Editing a nanobody against an archaeal glycine cleavage H protein

The target, a probable glycine cleavage system H protein from Archaea: MTYEVRDNLLYTKEHEWAEIIDGEAKIGITDYAQKSLGDITYLEISVEVGDEVERGQVLGVVESVKATSDIYAPLSGKVIEINQEVIDSPEIINEDPYGKGWILRLEIKDEEEKNKLLSPKEYSDIIKED

The starting nanobody: QVQLQESGGGLVQAGSSLRLACAATGSIFSKYSMGWYRQAPGKQRGMVAIIYTGGLTRYADSVKGRFTISRDNAKNTVYLQMNSLKPEDTATYYCHARETVSLADLRESPDYWGQGTQVTVSS

A model of the two together, with the target as the first chain:
Amino acid sequence: MTYEVRDNLLYTKEHEWAEIIDGEAKIGITDYAQKSLGDITYLEISVEVGDEVERGQVLGVVESVKATSDIYAPLSGKVIEINQEVIDSPEIINEDPYGKGWILRLEIKDEEEKNKLLSPKEYSDIIKED
Amino acid sequence: QVQLQESGGGLVQAGSSLRLACAATGSIFSKYSMGWYRQAPGKQRGMVAIIYTGGLTRYADSVKGRFTISRDNAKNTVYLQMNSLKPEDTATYYCHARETVSLADLRESPDYWGQGTQVTVSS
Repeated sequence: MTYEVRDNLLYTKEHEWAEIIDGEAKIGITDYAQKSLGDITYLEISVEVGDEVERGQVLGVVESVKATSDIYAPLSGKVIEINQEVIDSPEIINEDPYGKGWILRLEIKDEEEKNKLLSPKEYSDIIKED
Repeated sequence: QVQLQESGGGLVQAGSSLRLACAATGSIFSKYSMGWYRQAPGKQRGMVAIIYTGGLTRYADSVKGRFTISRDNAKNTVYLQMNSLKPEDTATYYCHARETVSLADLRESPDYWGQGTQVTVSS
């Protein structure tokens, strides 16, 4: 089984990805996660633009035909944008998890938290064990 | 294992209200998303309302504003308050529980269904 892992991202063990550019983070779930969930039927985000979130906080819920799972914040920060397109059409996450399937953006609160995230190689090693 | 028992169904006139309850026994209730689904004869079973472990709620468009789902984790019970009932709401209503699983240990979420309670709305 082949799963895409992008070299420009950092990852969590909970299969979230973060793209970090200039103190902001774009967040989504990985190709591994969306393939493991199967067809995604529902996404809801439990925070609003302007909210402060802590690393590890639940950001929302993703639901597929097979499973219901929480989505966790990979970094502490302030919510600056939520992708309404994927909320309206969650199947976009299955189609393009790293592109159009992004879920939300944060203004990063603590840059040192990047050191707790997994590199692409570390993340690749985790999903190969499955 | 989780067992679900619905109550509160019946025959009512259009415009009336009913409150359904679903009592759960077994596993820790607070780890489950709870929901109500309904099925009329000849139709597929469809989602009516879901309440997730964190309290977020979701409704079918046909019931928004009329139905309210709630949960009481201390009593292991989920409720469906149904107001302004219409003949189109006539169906067997099923309680559903689905375990929230970690993406890190993703497996199929175990789920459980009740036996159903009939709601009939006459004009």

Residues are numbered sequentially along each chain, not by an antibody scheme. All structures and all gains or losses in binding are computed, and none has been checked by experiment.

The site includes a strand surface (Tyr42, Glu44, Val61, Glu63), a turn and strand running from Val65 to Asp70, and a helical patch (Ala33, Ser36, Leu37) near Glu14 and His15. The nanobody's CDR2 lies on the first, and its CDR3 reaches along the other two. Each variant is compared with the incumbent, the best design so far.

1. What do D105N and L106V do in CDR3? Result: the predicted effect is positive, and both edits carry forward. Val106 rests on the target's Ser36 and Leu37 as leucine did, while position 105 has no lasting contact before or after. The binder's Leu103 gains target Ala33 and its Ala104 backbone bonds to His15, though its Ser109 stops packing on Ala67. The loop may be seated better, but neither edit can be credited alone.

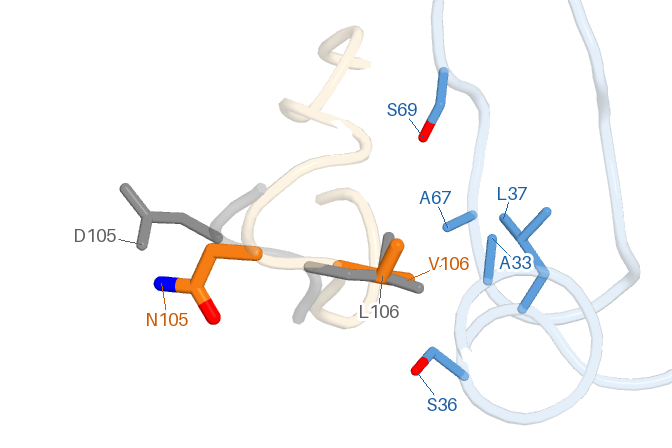
L106V and D105N near target Ala33, Ser36 and Leu37, with old side chains gray, new ones orange and target residues blue. These views use one predicted model apiece and draw its polar contacts as dashes; the discussion ignores those that don't recur across predictions.

2. How does Y52E fare with A104P? Result: the predicted effect is strongly negative, and no reliable pose emerges. In the incumbent, CDR2's Tyr52 lies against the target's Tyr42, Val61 and Thr68 and hydrogen-bonds to Glu63. Glutamate would swap that ring for a charge likely to repel Glu63. Proline, lacking an amide hydrogen, may also disturb the backbone bond from position 104 to target His15.

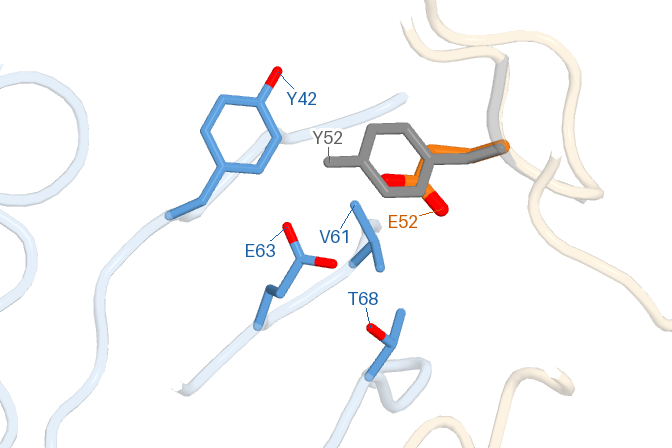
Y52E, laid onto the earlier design's pose, with target Tyr42, Val61, Glu63 and Thr68.

3. What if Y52E is paired with V106P? Result: again a large negative effect is predicted, with no trustworthy placement. The shared loss of Tyr52 is a natural suspect. However, proline could also bend CDR3 where Val106 meets the target's Ser36 and Leu37, so the cause is not isolated.

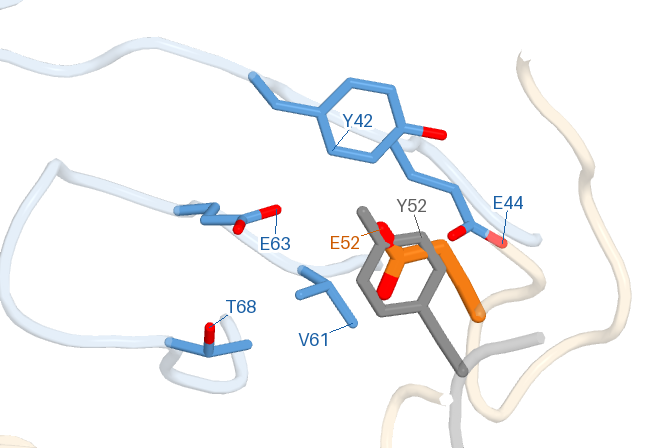
Y52E with target Tyr42, Glu44, Val61, Glu63 and Thr68.

4. What follows from V101A and S109T in CDR3? Result: the predicted effect is negative. Ala101 keeps the backbone pairing with target Thr68 but bonds to Asp70 in place of Ser69. Ser109 had hydrogen-bonded to the backbones of target Lys66 and Thr68, whereas Thr109 only grazes Lys66. The binder's Arg98 and Ala104 lose hydrogen bonds too. Extra packing by its Thr100 and Leu103 apparently does not compensate.

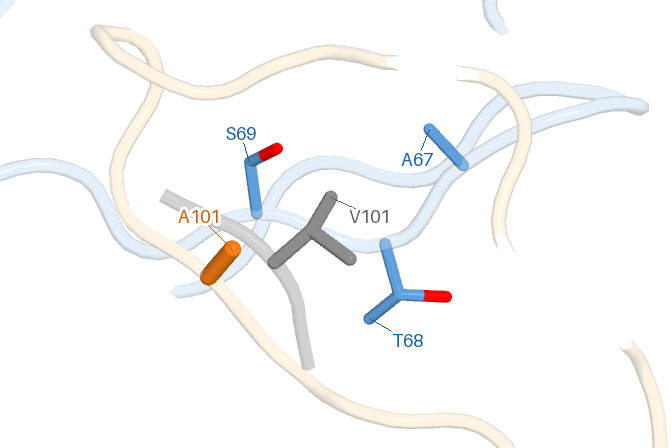
V101A beside target Ala67, Thr68 and Ser69.

5. What about R98N with V101N? Result: this pair has a strongly negative predicted effect and cannot be placed with confidence. CDR3's Arg98 forms a salt bridge with target Glu63, lies against Ala67, and hydrogen-bonds to Thr68 and the backbones of Val65 and Lys66. Asparagine is probably too short for this, and has no charge. At 101 it may also favor strand pairing less than valine does.

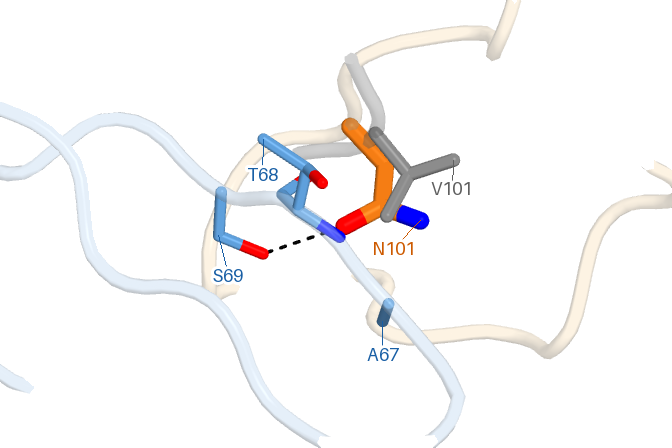
V101N beside target Ala67, Thr68 and Ser69.

6. How does R98N behave alongside E108R? Result: the predicted effect is sharply negative, and the pose is again uncertain. The binder's Glu108 only brushes target Lys66, so losing Arg98's network seems the likelier cause, although a new positive charge near that lysine could contribute.

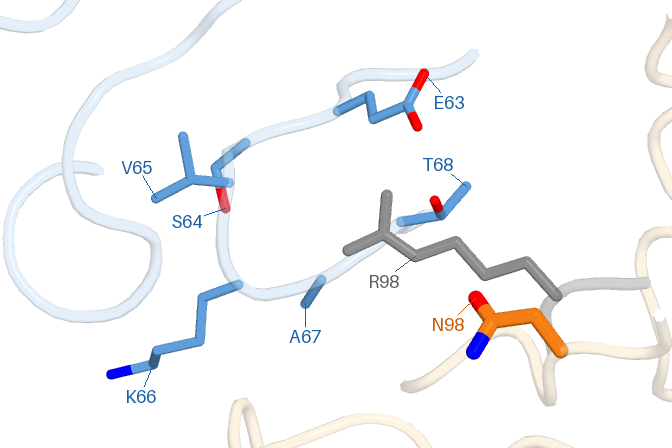
R98N with the target stretch from Glu63 to Thr68.

7. What do L56H in CDR2 and R107M in CDR3 bring? Result: a large negative effect is predicted. Leu56 touches the target's Glu44 and Ser46, but the flatter, more polar histidine keeps only Glu44. Position 107 skims target Lys66 and Ala67 either way, while the binder's Arg98 loses its bonds to Lys66 and Thr68. These modest changes do not fully explain so large a drop.

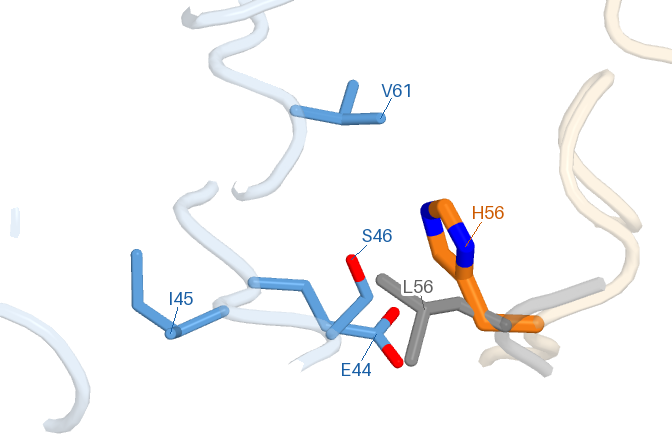
L56H with target Glu44, Ile45, Ser46 and Val61.

8. What happens with Y52A, V101A and A104Y together? Result: their predicted effect is strongly negative, leaving no dependable pose. Alanine at 52 removes the ring and hydroxyl that engage target Tyr42, Val61 and Glu63. Alanine at 101 trims a strand-pairing residue, and tyrosine at 104 may be too bulky against target Glu14.

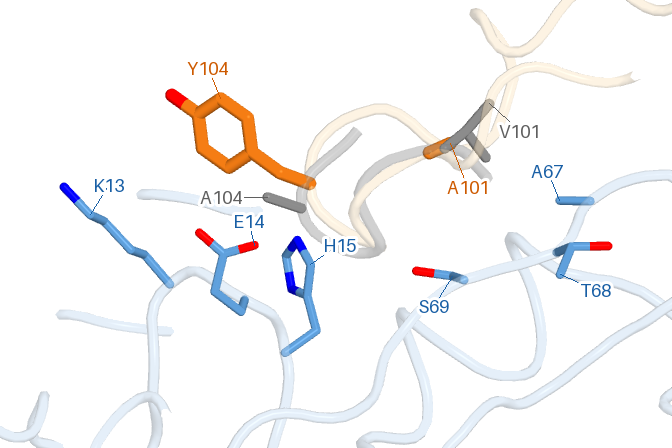
A104Y and V101A near target Glu14, His15, Thr68 and Ser69.

9. How do E99D, L103M and A104I fare in CDR3? Result: the predicted effect is heavily negative, with no convincing complex. Glu99 hardly reaches target Thr68, but Leu103 nestles against Ala33, Leu37 and Ser69. Flexible methionine may fill that patch less well, and isoleucine at 104 may crowd target Glu14.

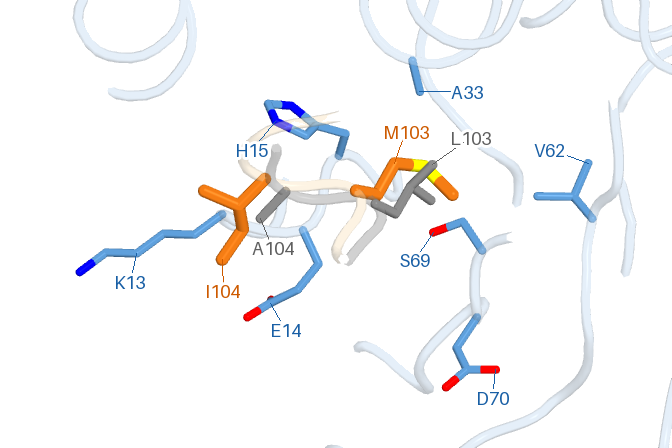
L103M and A104I near target Glu14, His15, Ala33 and Ser69.

10. What is the effect of Y52A with L103N? Result: it is predicted to be strongly negative, and the binder finds no settled position. Both CDRs give up a packing side chain: the ring on target Tyr42 and Val61 goes, and a polar amide would face the greasy Ala33 and Leu37. Either change could be responsible.

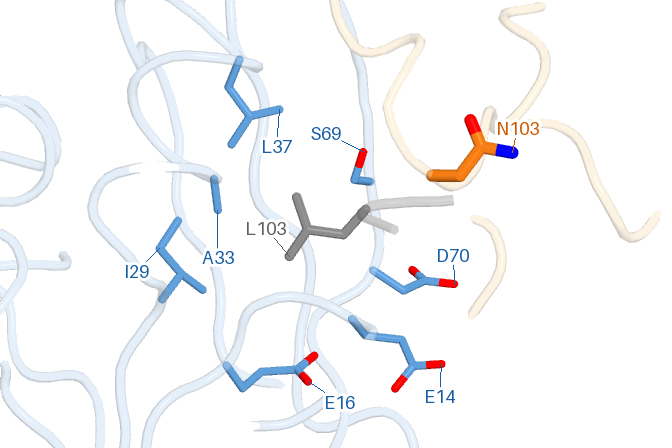
L103N, laid onto the earlier design's pose, near target Ala33, Leu37 and Ser69.

11. What do L103W and A104K do? Result: the predicted effect is large and negative, without a credible pose. Tryptophan is hydrophobic but may not fit where leucine meets target Ala33 and Leu37. Lysine could in principle pair with target Glu14, but nothing here shows that it does.

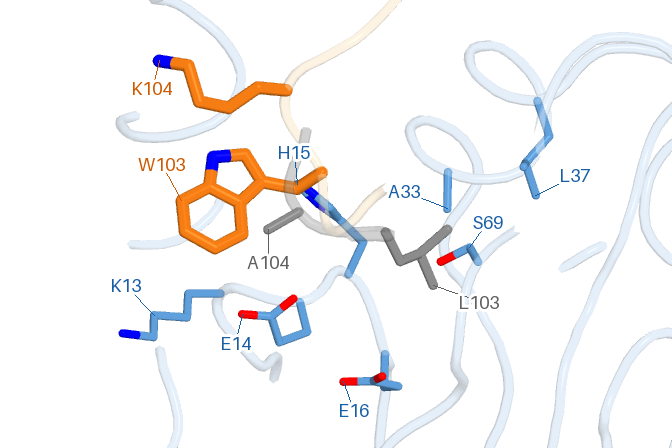
L103W and A104K near target Glu14, His15, Ala33 and Leu37.

12. What comes of T100R and L103H? Result: a strongly negative effect is predicted, and the placement is unreliable. The binder's Thr100 sits against target Ser69, where arginine would need much more room. Histidine would put a polar ring on the patch Leu103 occupies.

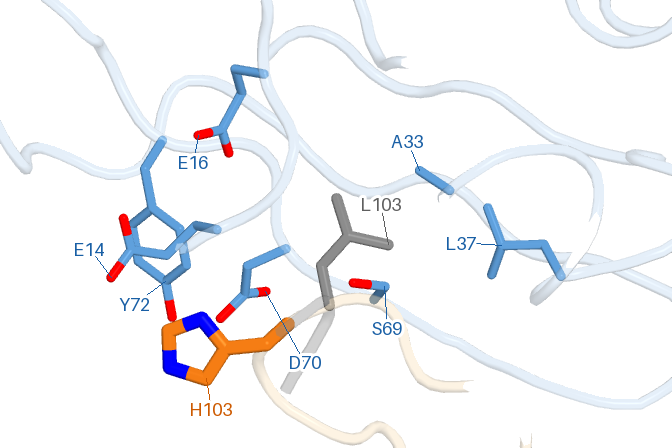
L103H near target Ala33, Leu37, Ser69 and Asp70.

13. What about G54A in CDR2 with D111E in CDR3? Result: the predicted effect is strongly positive, and this variant becomes the incumbent. Gly54 had no persistent contact, whereas Ala54 touches the target's Val58 and may also stiffen the loop. Position 111 makes no lasting contact in either form. The added methyl is a plausible contributor, but the edits are not tested separately.

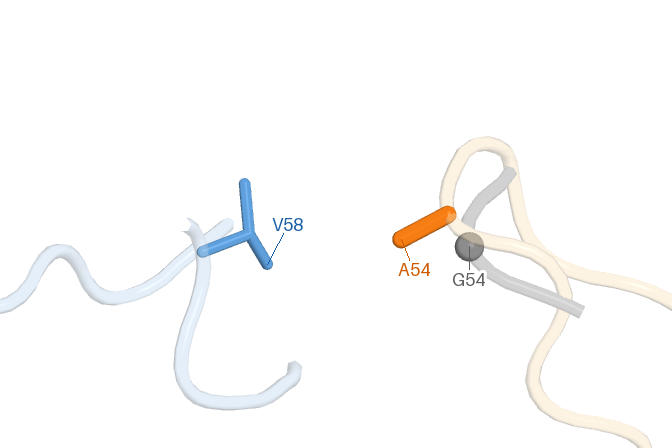
G54A with target Val58.

14. How do I28G and S33A in CDR1 combine with L56I? Result: their predicted effect is positive, and all three are kept. Neither CDR1 position steadily touches the target, before or after. In the incumbent, Leu56 contacts target Glu44, Ser46 and Val61; Ile56 retains these and adds Gly60. Its branching may suit the strand surface, though indirect help from CDR1 is possible.

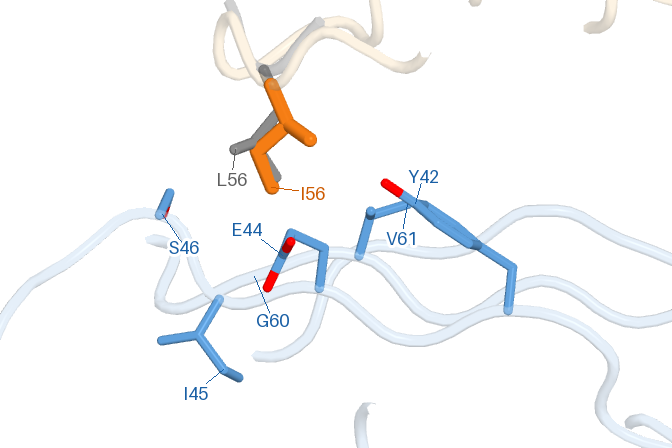
L56I with target Glu44, Ser46, Gly60 and Val61.

15. What follows from I56R and L103Q? Result: the predicted effect is strongly negative. Arg56 gains a salt bridge with target Glu44 but loses Gly60 and Val61. Gln103 leaves target Ala33, Leu37 and Ser69 and only grazes Glu14 and His15, from which the binder's Ala104 detaches. The salt bridge and new packing by the binder's Thr100 and Glu108 seem not to repay the lost hydrophobic contact.

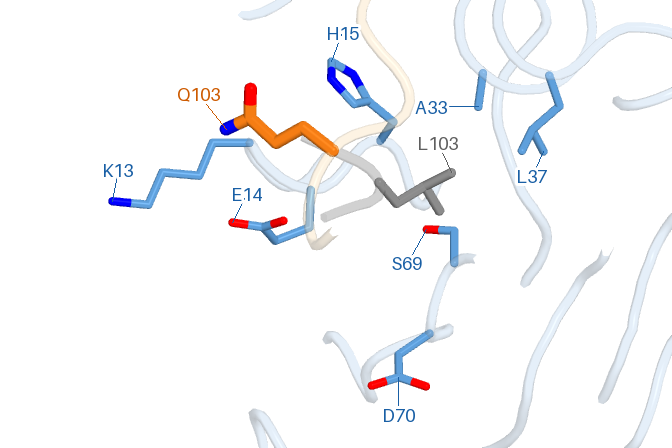
L103Q near target Glu14, His15, Ala33, Leu37 and Ser69.

16. What do Y52P and R98K do? Result: a large negative effect is predicted, with no secure pose. Proline cannot reproduce Tyr52's broad packing or its bond to target Glu63. Lysine keeps Arg98's charge but lacks the guanidinium group suited to bonding across the target's Ser64, Val65, Lys66 and Thr68. Their separate costs are unknown.

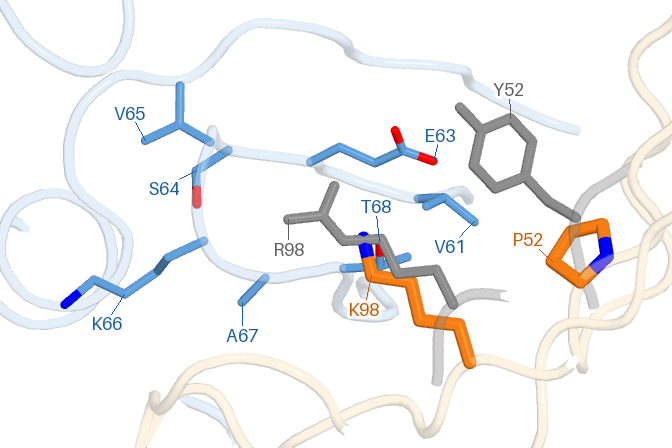
R98K and Y52P with target Val61 and the stretch from Glu63 to Thr68.

The best design overall is variant 14, which carries I28G, S33A, G54A, L56I, D105N, L106V and D111E. Its interface is modelled with confidence, and its predicted binding is far better than the start's.

Final sequence: QVQLQESGGGLVQAGSSLRLACAATGSGFSKYAMGWYRQAPGKQRGMVAIIYTAGITRYADSVKGRFTISRDNAKNTVYLQMNSLKPEDTATYYCHARETVSLANVRESPEYWGQGTQVTVSS

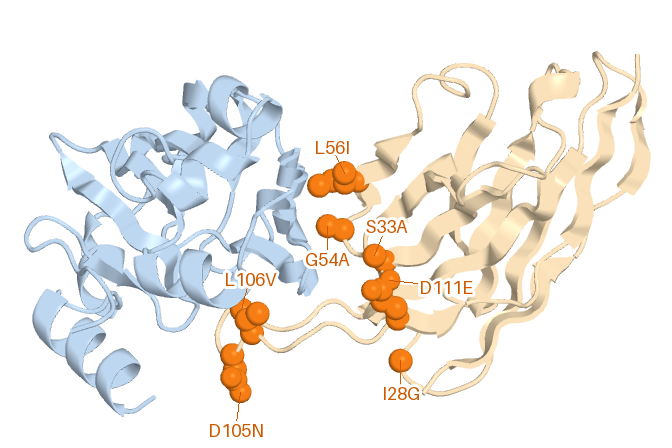
The final complex, with the target pale blue, the binder pale orange and side chains that differ from the start as orange spheres.

What does this target want? Since edits always come in groups, the lessons for single positions are inferences. The predictions favor surrounding target Glu63 with the binder's Tyr52, Arg98 and the unedited Arg58: an aromatic hydrogen-bond donor and two long, positive side chains. They favor a branched hydrophobic residue at 56, over target Gly60 and Val61. Alanine at 54 belongs to a large predicted gain, though its touch on target Val58 is not among the final model's main contacts.

In CDR3, the predictions favor Val101 and Ser109 for backbone pairing along the target's Lys66 to Ser69, Leu103 and a compact hydrophobic residue at 106 on the helix, and a small alanine at 104 beside target Glu14. They count against replacing Tyr52, Arg98 or Leu103, even with a chemical relative, and against prolines in these contact loops, bulk at 104, and polar side chains at 56 or 103.